Client: This site on a SnoaL-like domain-containing protein from the Asgard group mixes hydrophobic side chains with acids and lysines. How can an antibody Fv cover the former without burying the latter unpaired?

The target is: MNSADIDGVKKTLQIYFEGNKELDSKKILSVWDEDLKIISTEKTQGPPAWIEMEEYYRKEINNDMTQWGIEFDVITTDIFRNCASVRVDVKYRVGSRNFKETQFLHLLKKGDELIIYSKIFTCY

The starting design is: VH: EVQLVESGGGLVQPGGSLRLSCAASGFTIRKSIIHWVRQAPGKGLEWVASITPTIFFPSYADSVKGRFTISADTSKNTAYLQMNSLRAEDTAVYYCARERYERERDSRTVTFYGMDYWGQGTLVTVSS VL: DIQMTQSPSSLSASVGDRVTITCRASQSINNYLAWYQQKPGKAPKLLIYSASSLGSGVPSRFSGSRSGTDFTLTISSLQPEDFATYYCQQSYSDVLTFGQGTKVEIK

Consultant: Every structure and outcome here is computed, with no experimental confirmation. Numbering is sequential along each chain; binder residues carry VH or VL, and the rest are the target's. Each round is compared with the reference, the best design so far.

Client: Does VH Ile55Thr with VL Asp94Gly strengthen or weaken the complex?

Consultant: Weakens it, as predicted. VH Thr55 hydrogen-bonds to Ser25 but gives up Leu29, VL Gly94 loses the aspartate's bonds to Ser25, and the pose shifts. Either replacement could be responsible.

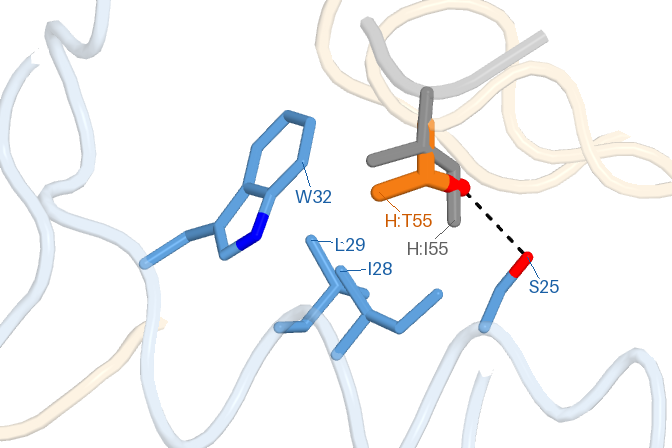
VH Ile55Thr, old side chain gray and new orange, with target Ser25, Ile28, Leu29 and Trp32 in blue. Throughout, dashed lines are the polar contacts of just the one model drawn; the description keeps to bonds found in a majority of the models.

Client: If the reference acquires VH Phe57Tyr, which way would binding move?

Consultant: Sharply downward, by prediction. The phenylalanine lies against Leu23, Ser25 and Ile28. The added hydroxyl may fit poorly there, but the variant yields no reliable structure to check.

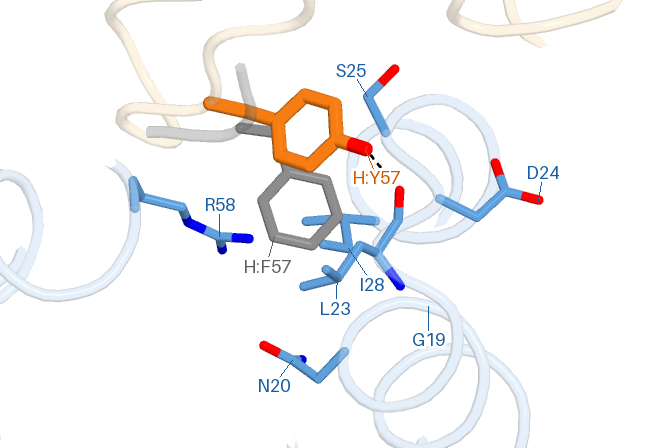
VH Phe57Tyr with target Leu23, Ser25 and Ile28.

Client: Does VL Tyr32Glu sacrifice binding strength?

Consultant: No, predicted strength is preserved. Packing against Lys26 becomes a salt bridge with it, apparently an even trade. The reference keeps tyrosine.

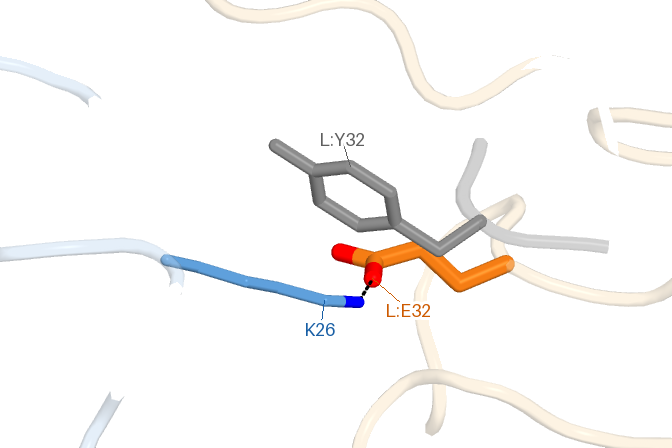
VL Tyr32Glu with target Lys26.

Client: Do VH Phe56Leu, Phe57Lys and Arg108Met together favour or disfavour binding?

Consultant: They strongly disfavour predicted binding. They remove VH Phe56's ring against Trp50, VH Phe57's against Leu23, and VH Arg108's salt bridge with Glu113. The new arrangement is too uncertain to apportion blame.

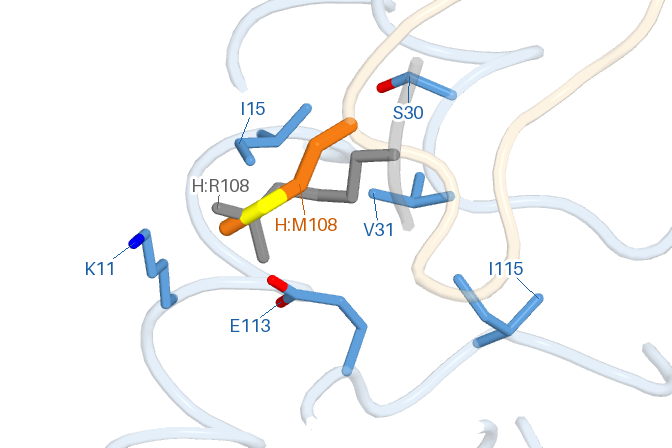
VH Arg108Met, laid onto the reference pose, with target Lys11, Ile15 and Glu113.

Client: What is your best estimate for VH Phe56Tyr, Pro58Ile and Asp106Gly together?

Consultant: They strengthen binding, by this estimate, and enter the reference. VH Tyr56 keeps Trp50 and trades its other contacts for Ile38. VH Ile58 reaches Glu55, where proline had no lasting contact, while VH Gly106 loses a hydrogen bond to Gly111. VH Arg103 also gains a salt bridge with Asp33. No single replacement can be credited.

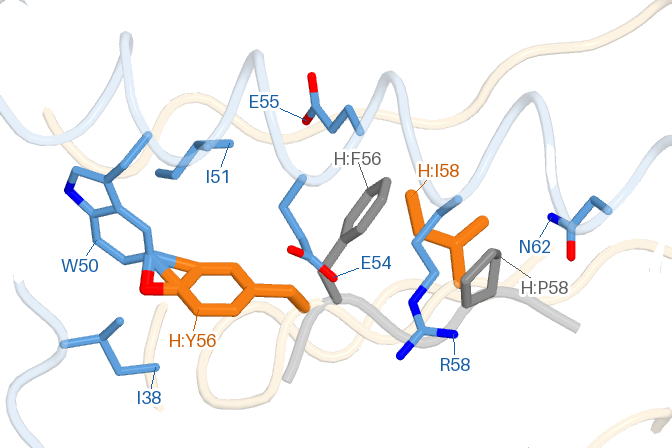
VH Phe56Tyr and Pro58Ile with target Ile38, Trp50 and Glu55.

Client: Does VH Ile55Gly strengthen or weaken the complex?

Consultant: Weakens it, in the model. Isoleucine covers Ser25, Ile28, Leu29 and Trp32; glycine only grazes Trp50, and the binder shifts. This largely hydrophobic patch seems to need filling.

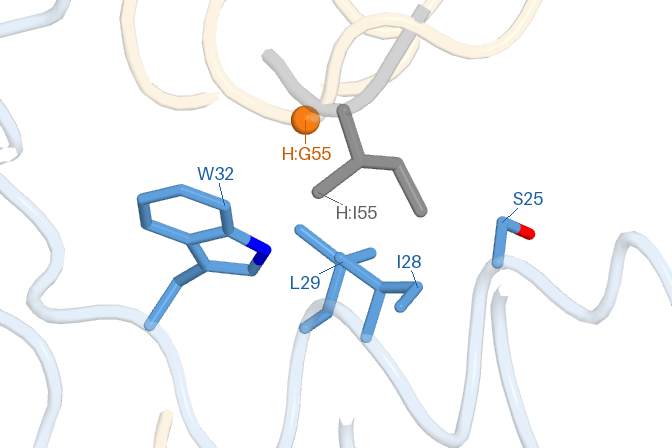
VH Ile55Gly with target Ile28, Leu29 and Trp32.

Client: With VH Tyr56Ile and VL Asp94Glu, where would binding move?

Consultant: Probably nowhere; the prediction stays flat, and the reference stands. VH Ile56 retains Ile38 and Trp50 and adds Glu54, while VL Glu94 keeps both hydrogen bonds to Ser25. Each seems to preserve the useful chemistry.

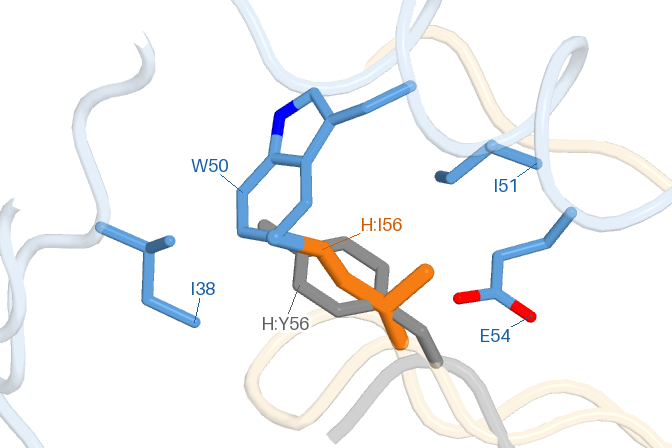
VH Tyr56Ile with target Ile38, Trp50 and Glu54.

Client: Do VH Tyr56Gly and Gly106Asp sacrifice strength?

Consultant: Yes, much predicted strength is sacrificed. VH Gly56 abandons Ile38 and Trp50, and VH Asp106, like the glycine before it, only skims the target. VH Arg103 also loses its salt bridge with Glu34. The missing ring is the likelier cause.

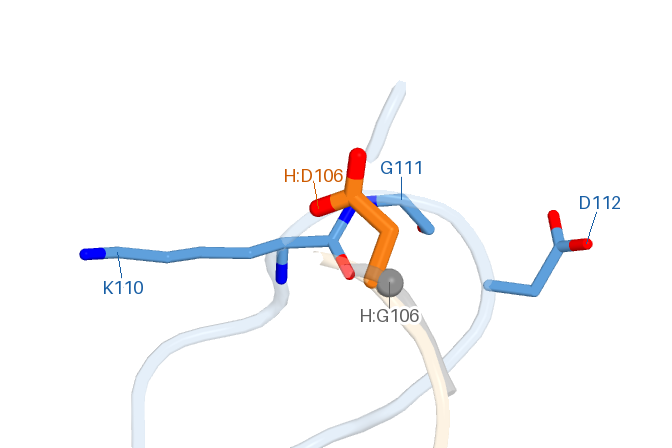
VH Gly106Asp with target Lys110, Gly111 and Asp112.

Client: Comment on whether VH Thr54Leu favours or disfavours binding.

Consultant: It favours modelled binding and is carried forward. Threonine hardly reaches Trp32 and Ile38, whereas leucine rests against Glu34, and VH Phe57 gains Arg58. The longer side chain probably improves the fit.

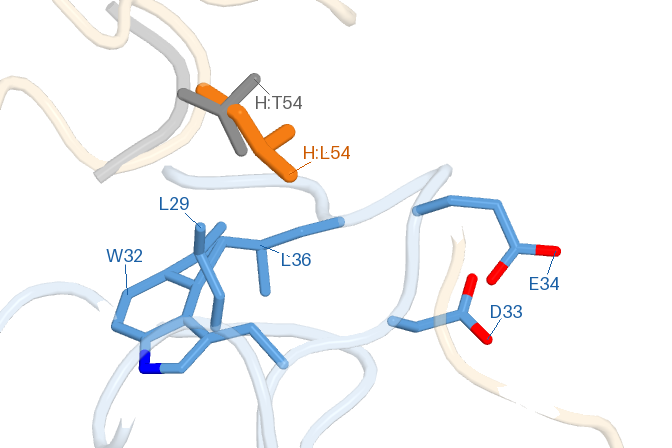
VH Thr54Leu with target Trp32, Glu34 and Leu36.

Client: Would you estimate that VL Asp94Ser strengthens, weakens or preserves binding?

Consultant: Weakens, by this estimate. Serine loses the hydrogen bonds to Ser25's backbone and side chain and merely brushes Leu23. Those bonds apparently outweigh any repulsion between the aspartate and nearby Asp24.

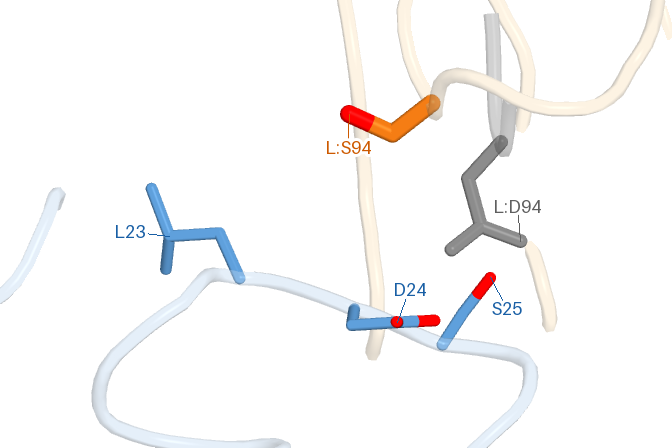
VL Asp94Ser with target Leu23, Asp24 and Ser25.

Client: Do VH Thr52Ile and Arg108Lys strengthen or weaken the complex?

Consultant: They are predicted to strengthen it, and both join the reference. VH Ile52 keeps the Leu29 contact with a more hydrophobic side chain. VH Lys108 lets go of Gly8 and Ser30 but retains Lys11, Ile15, the Thr12 hydrogen bond and the Glu113 salt bridge. VH Arg103 switches its bridge from Asp33 to Glu113, which also bonds to VH Gly106's backbone. Either replacement could drive the gain.

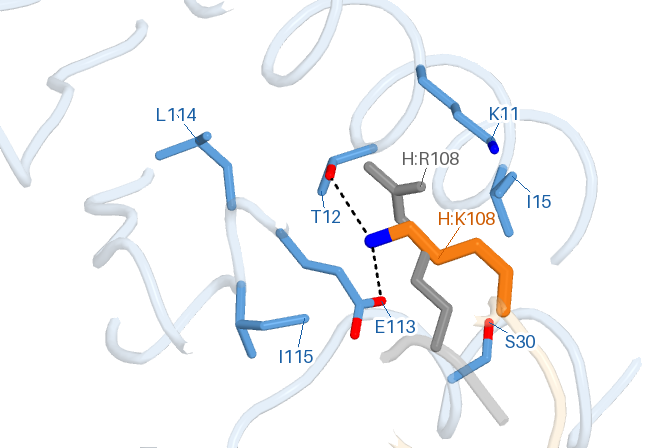
VH Arg108Lys with target Lys11, Thr12, Ile15 and Glu113.

Client: Suppose the reference acquires VH Leu54Tyr and VL Asp94His. Which way does binding go?

Consultant: Steeply downward, the model suggests. Where leucine touches Leu36, tyrosine hydrogen-bonds along the backbone from Asp33 to Leu36. But histidine exchanges the Ser25 bonds for Leu23, and VH Tyr56 loses Ile51 and Glu55. New hydrogen bonds need not repay losses elsewhere.

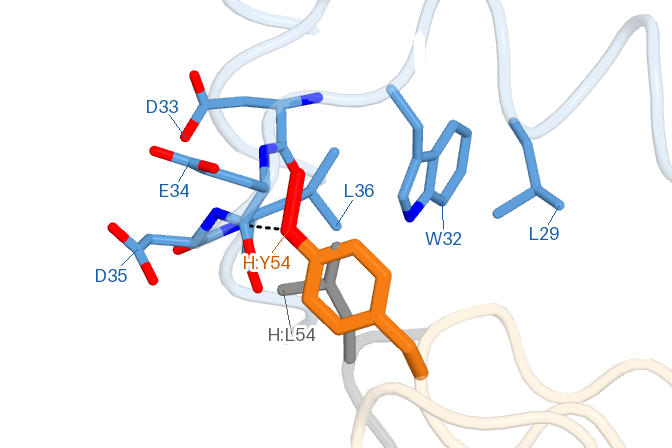
VH Leu54Tyr with target Asp33, Glu34, Asp35 and Leu36.

Client: Do VH Tyr56Leu, Phe57Leu and Ser107Arg sacrifice strength?

Consultant: Yes, a large loss is predicted. VH Leu56 gains a backbone bond to Arg58 but drops Trp50, Ile51 and Glu55. VH Leu57 drops Asp24, Ile28 and Arg58, and VH residue 107 stays peripheral. The leucines probably cover too little of what the rings cover.

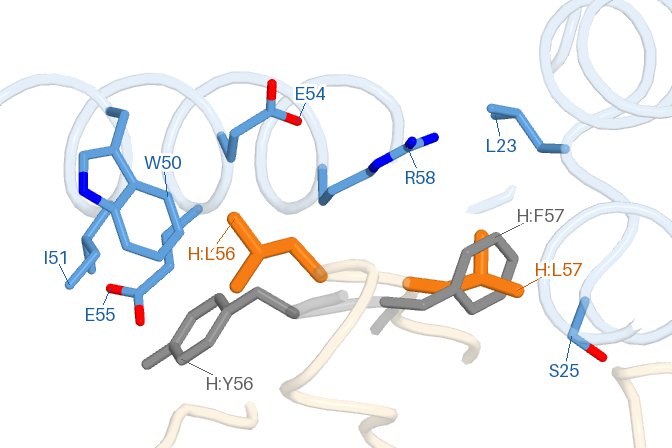
VH Tyr56Leu and Phe57Leu with target Leu23, Trp50, Glu55 and Arg58.

Client: Do VH Tyr56Gly and Gly106Ser favour or disfavour binding?

Consultant: They heavily disfavour computed binding. Tyrosine's contacts with Trp50, Ile51, Glu54 and Glu55 vanish, as does the backbone bond from VH residue 106 to Glu113. Both losses may contribute.

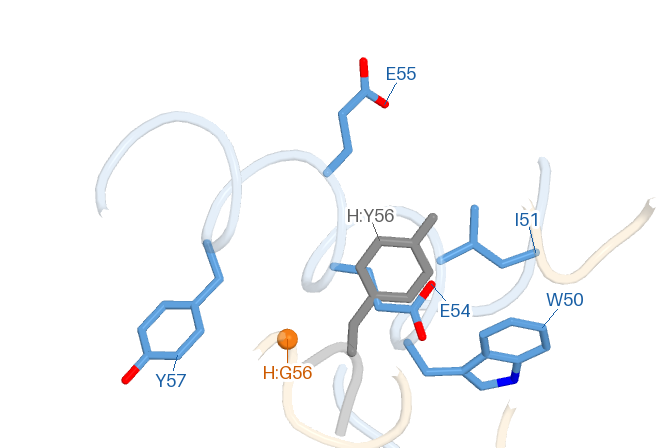
VH Tyr56Gly with target Trp50, Ile51, Glu54 and Glu55.

Client: What is your estimate for VH Tyr56Gln with VH Lys108Arg?

Consultant: Much weaker binding, by this estimate. Glutamine holds none of tyrosine's contacts. Arginine keeps Thr12 but loses the Glu113 salt bridge and brings its charge near Lys11. Earlier references accommodate that arginine, so I suspect the glutamine more.

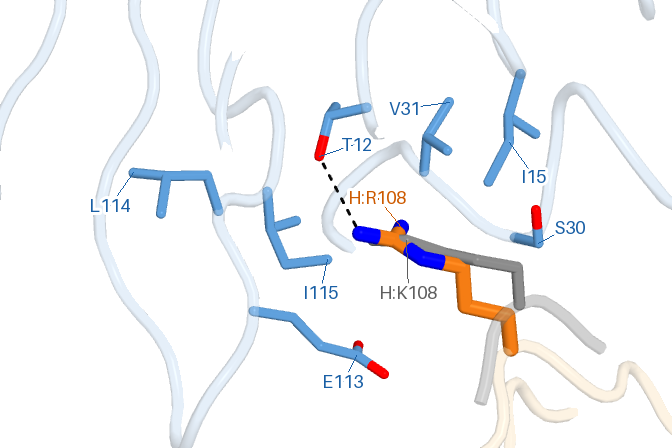
VH Lys108Arg with target Thr12, Ile15 and Glu113.

Client: Which design comes out best?

Consultant: The one carrying VH Thr52Ile, Thr54Leu, Phe56Tyr, Pro58Ile, Asp106Gly and Arg108Lys, with VL unchanged. Its predicted binding is far better than the start's, and its interface is confidently modelled.

Its sequence is: VH: EVQLVESGGGLVQPGGSLRLSCAASGFTIRKSIIHWVRQAPGKGLEWVASIIPLIYFISYADSVKGRFTISADTSKNTAYLQMNSLRAEDTAVYYCARERYERERGSKTVTFYGMDYWGQGTLVTVSS VL: DIQMTQSPSSLSASVGDRVTITCRASQSINNYLAWYQQKPGKAPKLLIYSASSLGSGVPSRFSGSRSGTDFTLTISSLQPEDFATYYCQQSYSDVLTFGQGTKVEIK

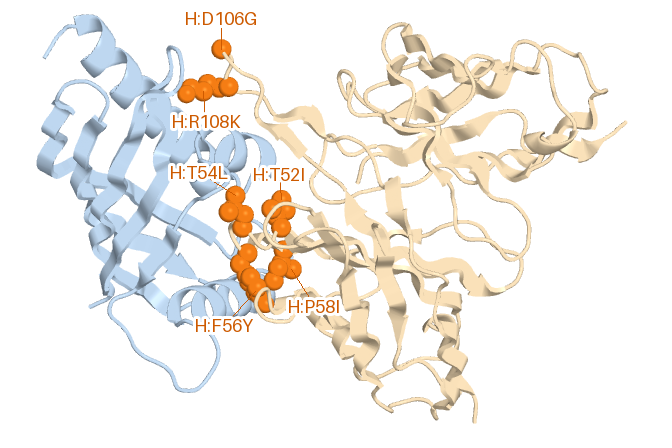
The whole final complex, target pale blue and binder pale orange, with side chains that differ from the start as orange spheres.

Client: What does this target want from a binder?

Consultant: The predictions favour hydrophobic side chains at VH 52, 54 and 55 over Ile28, Leu29, Trp32 and Leu36, and phenylalanine at VH 57 beside Leu23. At VH 56 they favour a bulky residue reaching Trp50, such as tyrosine or perhaps isoleucine, though that position never changes alone. Around this core they favour an acid at VL 94 for Ser25, and VH Arg103, Gly106 and Lys108 converging on Glu113, an arrangement supported only by combined replacements.

They argue against glycine at VH 55, tyrosine at VH 57 and serine at VL 94, each costly alone. Less directly, they warn against glycine or glutamine at VH 56, and against removing the VH 56 and 57 rings together.